Changing a minibinder against a dihydrodipicolinate synthase family protein

The target, a dihydrodipicolinate synthase family protein from Bacillota: MSKNKTFKTIFPAIAVPFNEDYTINEPEFRKYINWIASIDGIDGVVCNGHTGEITALSREERKRVVEIVNEEAGDKLTIVSGVNSESTEDAIEMARDAKEAGANGILLMPPHMWLRFE

The starting binder, a 63-residue minibinder: SEEEEAEKYRKKVYKKLTPFEKEILKKLKEQLKVDLDIDESDLGIGIFFKEKEKFIPEFRVVN

The site has helical and strand parts. The binder's second helix lies against the target's helix from Thr88 to Lys99, while its second strand pairs with the backbone of target Ile106 and Leu108. Just past that strand, binder Phe48 meets target Val80, and binder Phe49 rests against target Lys99 and Ala103 to Gly105. The binder's third strand reaches the target's Thr9, Ile10, Phe11 and Val46.

Every structure and binding verdict here comes from prediction, and none has been measured. Each mutant is built on the best design so far, the incumbent, and compared with it. All changes are in the binder.

F48N/F49D/F55M is a far poorer predicted binder than the starting design. No reliable pose emerges. Binder Phe48 and Phe49 both lie against the target beforehand, whereas Phe55 makes no lasting contact. Replacing the two interface rings with small polar groups, one of them charged, probably removes nonpolar surface that holds the complex together.

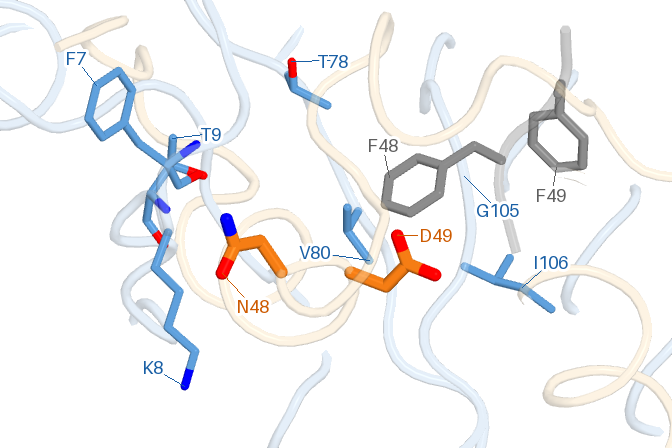
F49D and F48N, overlaid on the earlier pose near target Val80, Gly105 and Ile106, with old side chains gray, new ones orange and target residues blue. Each close-up shows one of several predicted models, with close polar atoms joined by dashes; a bond that most other predictions lack is treated as absent in the text.

F48Q/F49Y is strongly disfavored by the calculation. Again the binder cannot be placed with confidence. Tyrosine keeps a ring at position 49, but that is not enough in this pairing. Either its added hydroxyl or the polar glutamine, replacing a ring that touched target Val80, could be responsible.

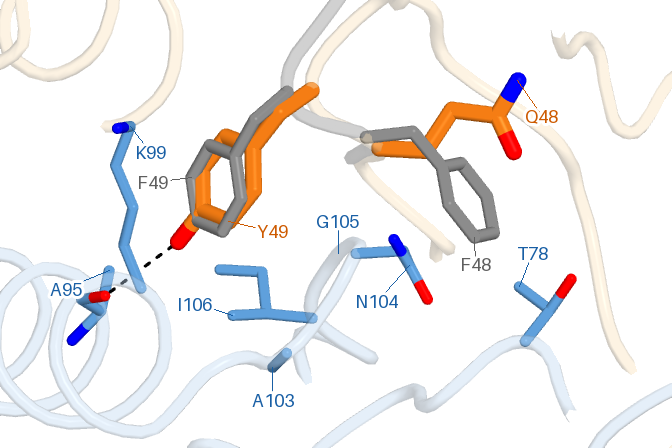
F49Y and F48Q with target Thr78, Lys99 and Ala103 to Ile106.

P57Q/E58V/F59Y leaves predicted binding about where it was, so the starting design stays. Position 57 has no stable contact either way, and Val58 gives up only a glancing touch on target Thr6 and Phe7. Tyr59 still lies against target Phe11, although it loses Thr9. This edge of the interface appears to tolerate a swap between similar rings.

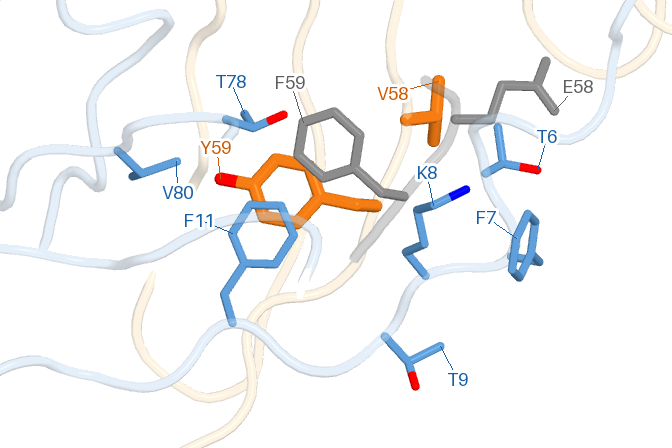
E58V and F59Y with target Thr6 to Thr9 and Phe11.

With E2F/L32A/I47H, the binder is predicted to be much poorer. It finds no dependable pose. In the incumbent, Leu32 leans on target Arg96, and Ile47 both pairs with the backbone of target Ile106 and packs against Ile106 and Leu108. Alanine shortens the helix contact, and histidine brings a polar ring into a greasy spot. Either could matter, and the effect of changing Glu2, which has no regular contact, is unknown.

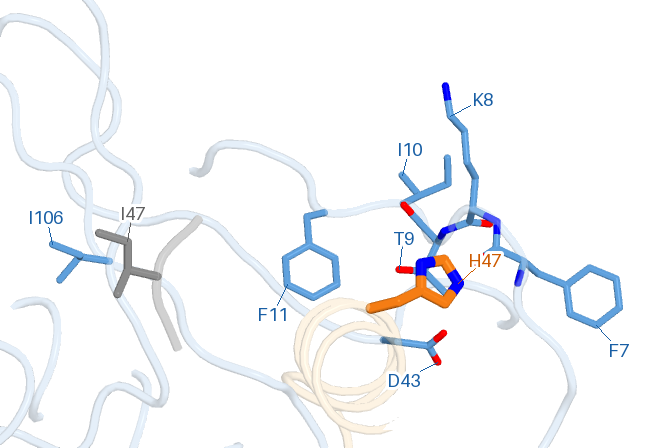
I47H, overlaid on the earlier pose, with target Phe7 to Phe11, Asp43 and Ile106.

The calculation heavily disfavors L28K/I47V/E58Q. The modelled complex becomes too uncertain to read. Binder Leu28 had rested on target Ile92 and Ala95, where a charged lysine would find little to stabilize it. That is a plausible cause, but valine also trims the packing at position 47, and Glu58 changes at the same time.

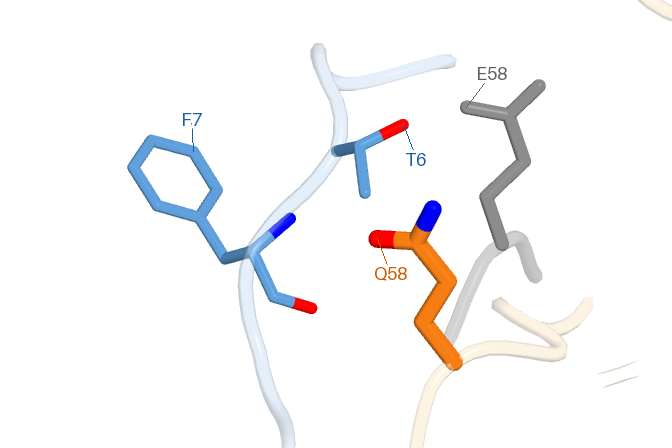
E58Q, overlaid on the earlier pose, with target Thr6 and Phe7.

Q31E/L43E/E53N is a better predicted binder and becomes the incumbent. Binder Gln31 had hydrogen-bonded to target Arg96. Glutamate, similar in size but negatively charged, turns this into a salt bridge and also packs against target Ile92. Position 43 only grazes target Leu107, Met109 and Pro110 before and after, and position 53 stays clear. The charge pair is the likeliest explanation, though it is not tested alone.

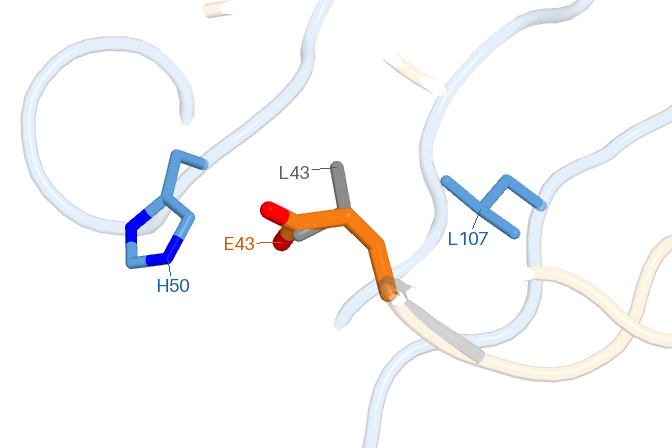
L43E with target His50 and Leu107.

L28I/E51K is favored by the calculation, and both changes are carried forward. Ile28 keeps leucine's contacts with target Ile92 and Ala95, while Lys51, like the glutamate before it, has no settled partner. Nearby, binder Leu32 gains target Ala95 and Lys99. Binder Lys52 loses a backbone hydrogen bond to target Asn104, and binder Val62 leaves target Ile10. The helix may be sitting more snugly, with position 28 still nonpolar.

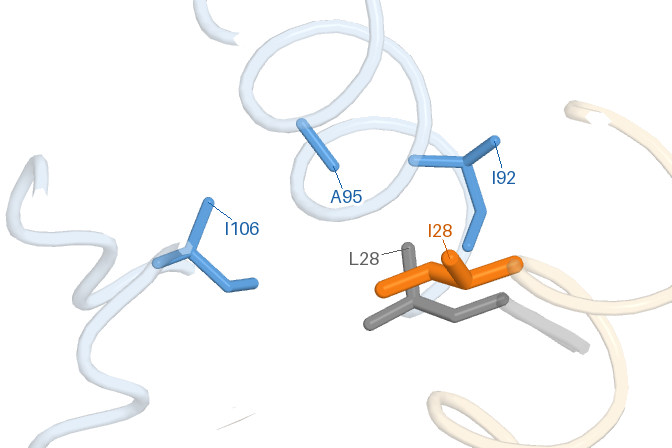
L28I with target Ile92, Ala95 and Ile106.

F49L/F59K is a much poorer predicted binder. No trustworthy pose remains. The incumbent's Phe49 covers target Lys99 and Ala103 to Gly105, and its Phe59 lies on target Thr9, Phe11 and Leu107. Leucine is hydrophobic but lacks a flat face, while lysine brings charge to a largely nonpolar patch. Either substitution could explain the loss.

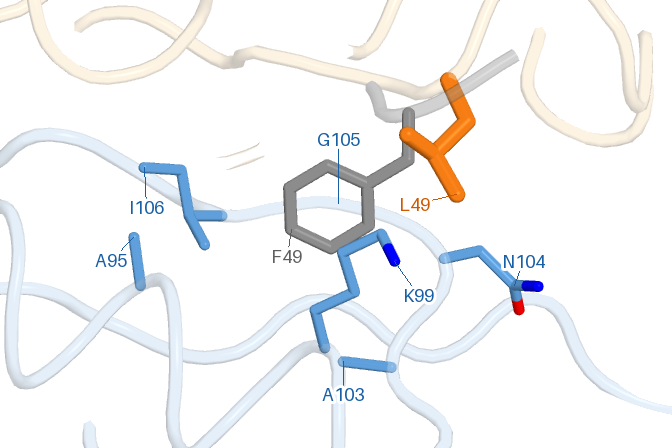
F49L with target Ala95, Lys99 and Ala103 to Ile106.

F48M/F55K is also sharply disfavored by the calculation. Here the complex can still be read: Met48 keeps target Val80 and adds Asn104 and Gly105, and position 55 remains off the interface. Binder Phe59, however, loses target Thr9 and Leu107. One or both of the replaced rings may support the binder's own shape. Extra contacts at a changed residue do not guarantee a better design.

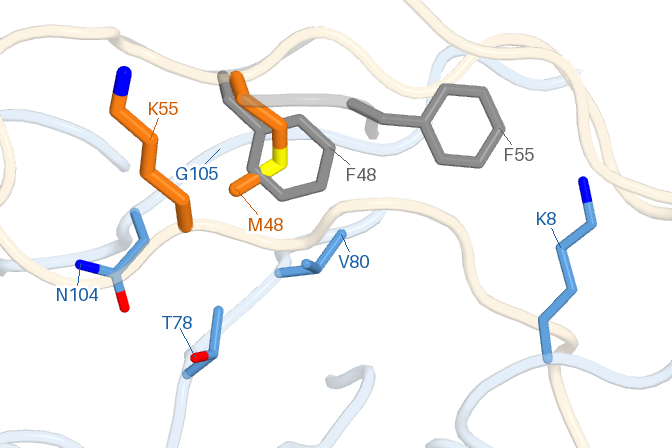
F48M and F55K with target Lys8, Thr78, Val80, Asn104 and Gly105.

For F49K/F59G, predicted binding is far poorer. The binder has no convincing placement. Lys49 would put a positive charge near target Lys99, and Gly59 removes the whole side chain that lay on target Phe11 and Leu107. Glycine also tends to destabilize strands, so there are several possible causes.

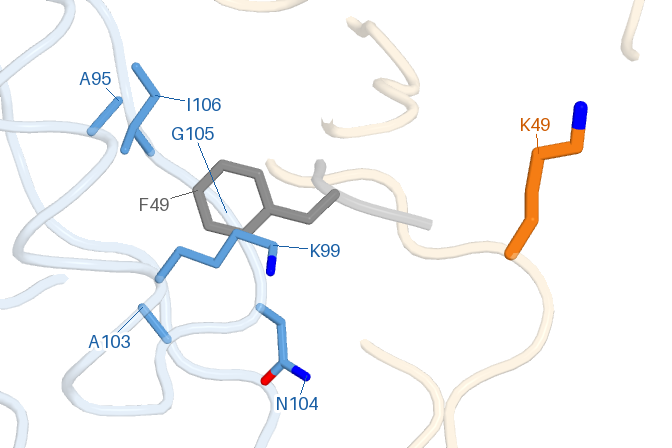
F49K, overlaid on the earlier pose, with target Ala95, Lys99 and Ala103 to Ile106.

D42L/E58R is a poorer predicted binder. Position 42 has no steady contact in either form. In the incumbent, Glu58 makes a backbone hydrogen bond with target Thr9, whereas Arg58 instead lies against Lys8, a residue of like charge. Binder Phe59 also loses Thr9. Binder Glu2 and Val62 pick up target Thr6 and Ile10 respectively, but this apparently does not repay the looser strand pairing.

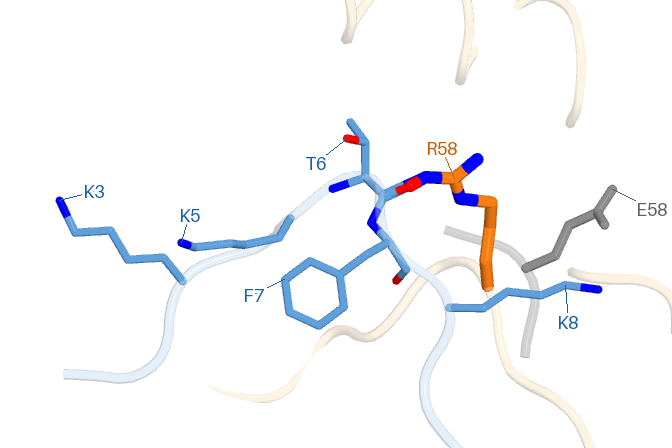
E58R with target Lys3 and Lys5 to Lys8.

The calculation disfavors E23R/E31K/N63R. Lys31 still touches target Ile92 but cannot keep the salt bridge to Arg96, which probably outweighs any relief from moving a negative charge away from target Glu89. Arg23 only brushes target Thr88, and Arg63 loses asparagine's hydrogen bond to target Thr51. Binder Lys27 takes up contact with Thr88 as binder Phe20 leaves it. With all three changed positions weakened, the cost may be shared.

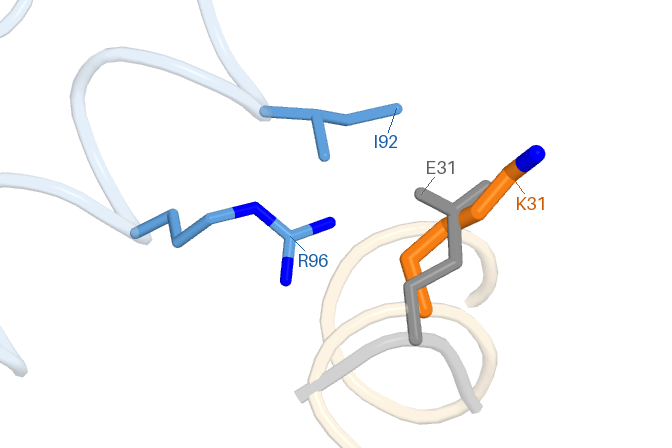
E31K with target Ile92 and Arg96.

G44P/F49M comes out as a far poorer predicted binder. Its pose is unresolved. Binder Gly44 only skims target Leu107 and Leu108, but it adjoins the paired stretch of strand, which a rigid proline could distort. Methionine, meanwhile, offers a flexible chain where Phe49 offered a broad ring.

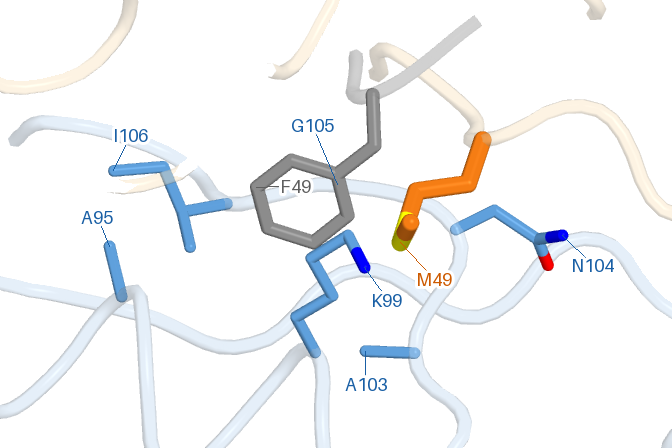
F49M, overlaid on the earlier pose, with target Ala95, Lys99 and Ala103 to Ile106.

L32E/G46H is strongly disfavored in the prediction. Glu32 forms a salt bridge with target Lys99 but gives up leucine's packing on Ala95 and Arg96. His46 and Glu43 of the binder now press on target Leu107, and binder Val62 regains target Ile10. However, binder Ile28 and Glu31 lose target Ile92, and binder Val34 loses Lys99. The helix seems to be unseated, whether by the new charge or by the added bulk in the strand.

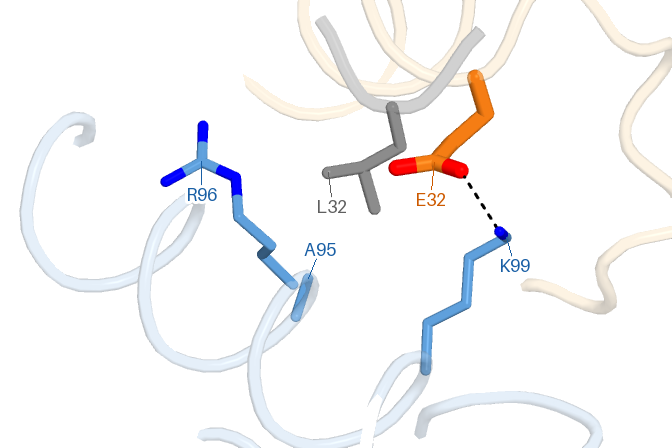
L32E with target Ala95, Arg96 and Lys99.

E31Q/F55W/E58V is a poorer predicted binder than the incumbent. Restoring glutamine at position 31 removes the salt bridge and leaves only faint contact with target Ile92 and Arg96, and binder Ile28 slips off Ile92 as well. Val58 loses the backbone bond to target Thr9, while Trp55 finds no lasting partner. The result supports glutamate at 31, though the loss at 58 may contribute.

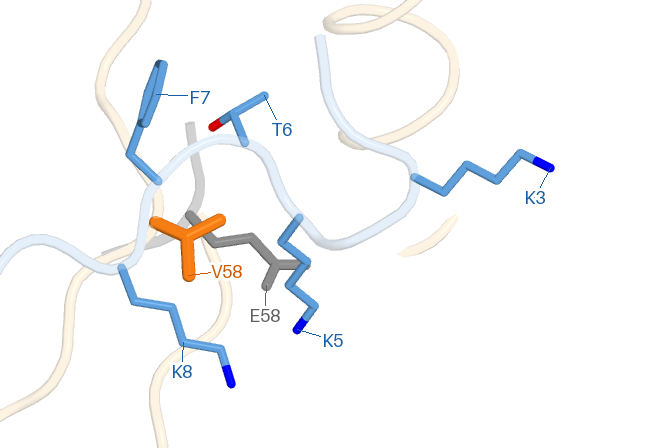
E58V with target Lys3 and Lys5 to Lys8.

F49W/P57W is disfavored by the calculation. Trp49 preserves phenylalanine's contacts, including the backbone bond to target Asn104, and adds a hydrogen bond to the backbone of Ala103. Position 57 moves from target Lys8 to Phe7. A larger ring can therefore be accommodated at 49, and the contacts do not explain the decline. Losing proline's restraint on the loop is one possibility.

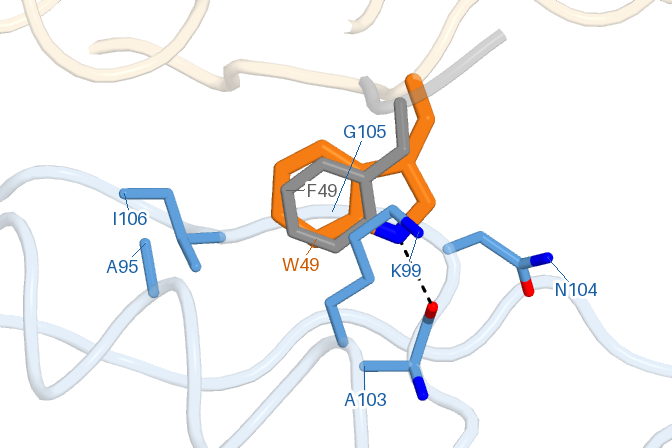
F49W with target Ala95, Lys99 and Ala103 to Ile106.

Predicted binding is much poorer for G44I/F49S. The calculation settles on no clear pose. Serine is too small to cover the target surface from Lys99 to Gly105 as Phe49 does, and isoleucine may crowd the place beside target Leu107 and Leu108 where glycine fitted. The two effects cannot be separated.

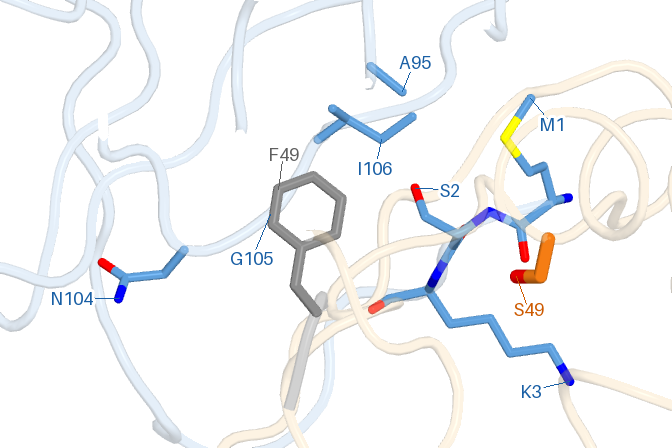
F49S, overlaid on the earlier pose, with target Ala95, Asn104 to Ile106 and Met1 to Lys3.

L36A/D42N is a better predicted binder and takes over as the incumbent. Neither loop position holds a steady target contact before or after. Elsewhere, binder Ile24 gains target Ile92, binder Ile28 shifts from Ile92 to Ile106, and binder Ile47 lets go of target Leu108. The benefit is presumably indirect, perhaps through how the loop positions the helix against the strand.

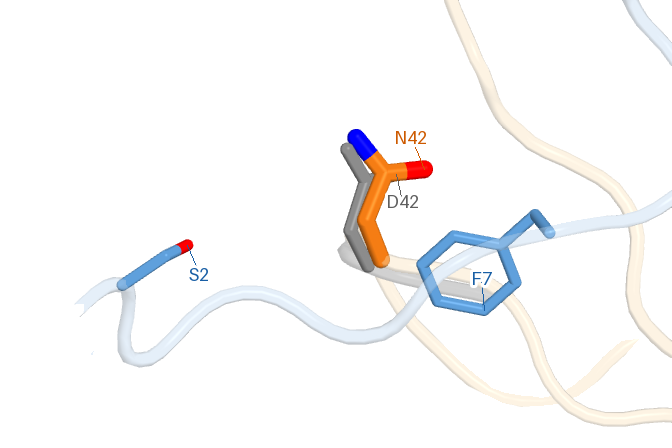
D42N with target Ser2 and Phe7.

The best design overall thus carries L28I/Q31E/L36A/D42N/L43E/E51K/E53N. It is a far better predicted binder than the starting design, and its interface is modelled with confidence.

Its sequence: SEEEEAEKYRKKVYKKLTPFEKEILKKIKEELKVDADIDESNEGIGIFFKKKNKFIPEFRVVN

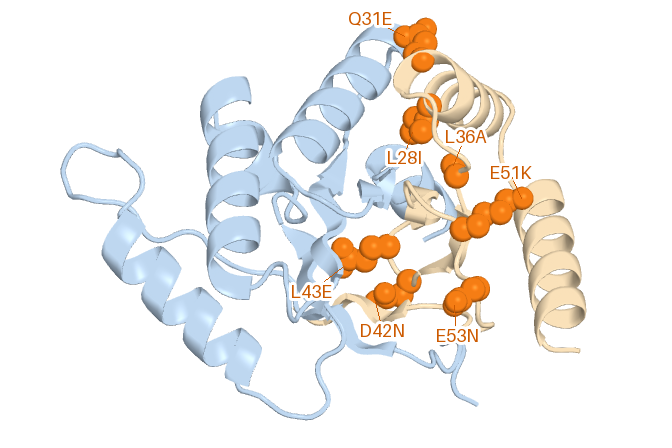
The whole final complex, with the target pale blue, the binder pale orange and side chains that differ from the start as orange spheres.

Against the target's helix, the predictions favor a nonpolar face made of binder Ile24, Ile28 and Leu32, covering Thr88, Ala91, Ile92, Ala95 and nearby Ile106, with binder Glu31 paired to target Arg96. Mutants with a charge at 28 or 32, or that give up the acid at 31, are disfavored.

Along the strands, the predictions favor keeping the backbone pairing of binder Ile45 and Ile47 with target Leu108 and Ile106, and of binder Glu58, Arg60 and Val62 with target Thr9, Phe11 and Ala13. They favor isoleucine at 47 and an aromatic ring at 59, against target Phe11. Replacing the glycines at 44 and 46 appears only in much poorer predicted binders.

Finally, the predictions favor phenylalanine at both 48 and 49, facing target Val80 and the surface formed by Lys99 and Ala103 to Gly105. Every mutant that alters either is disfavored, and among replacements at 49 only tryptophan retains a clear pose. Since changes always come in groups, these preferences are inferences, but they point to keeping the rings, the nonpolar helix face and the strand pairing intact while exploring the loops and charge pairs around them.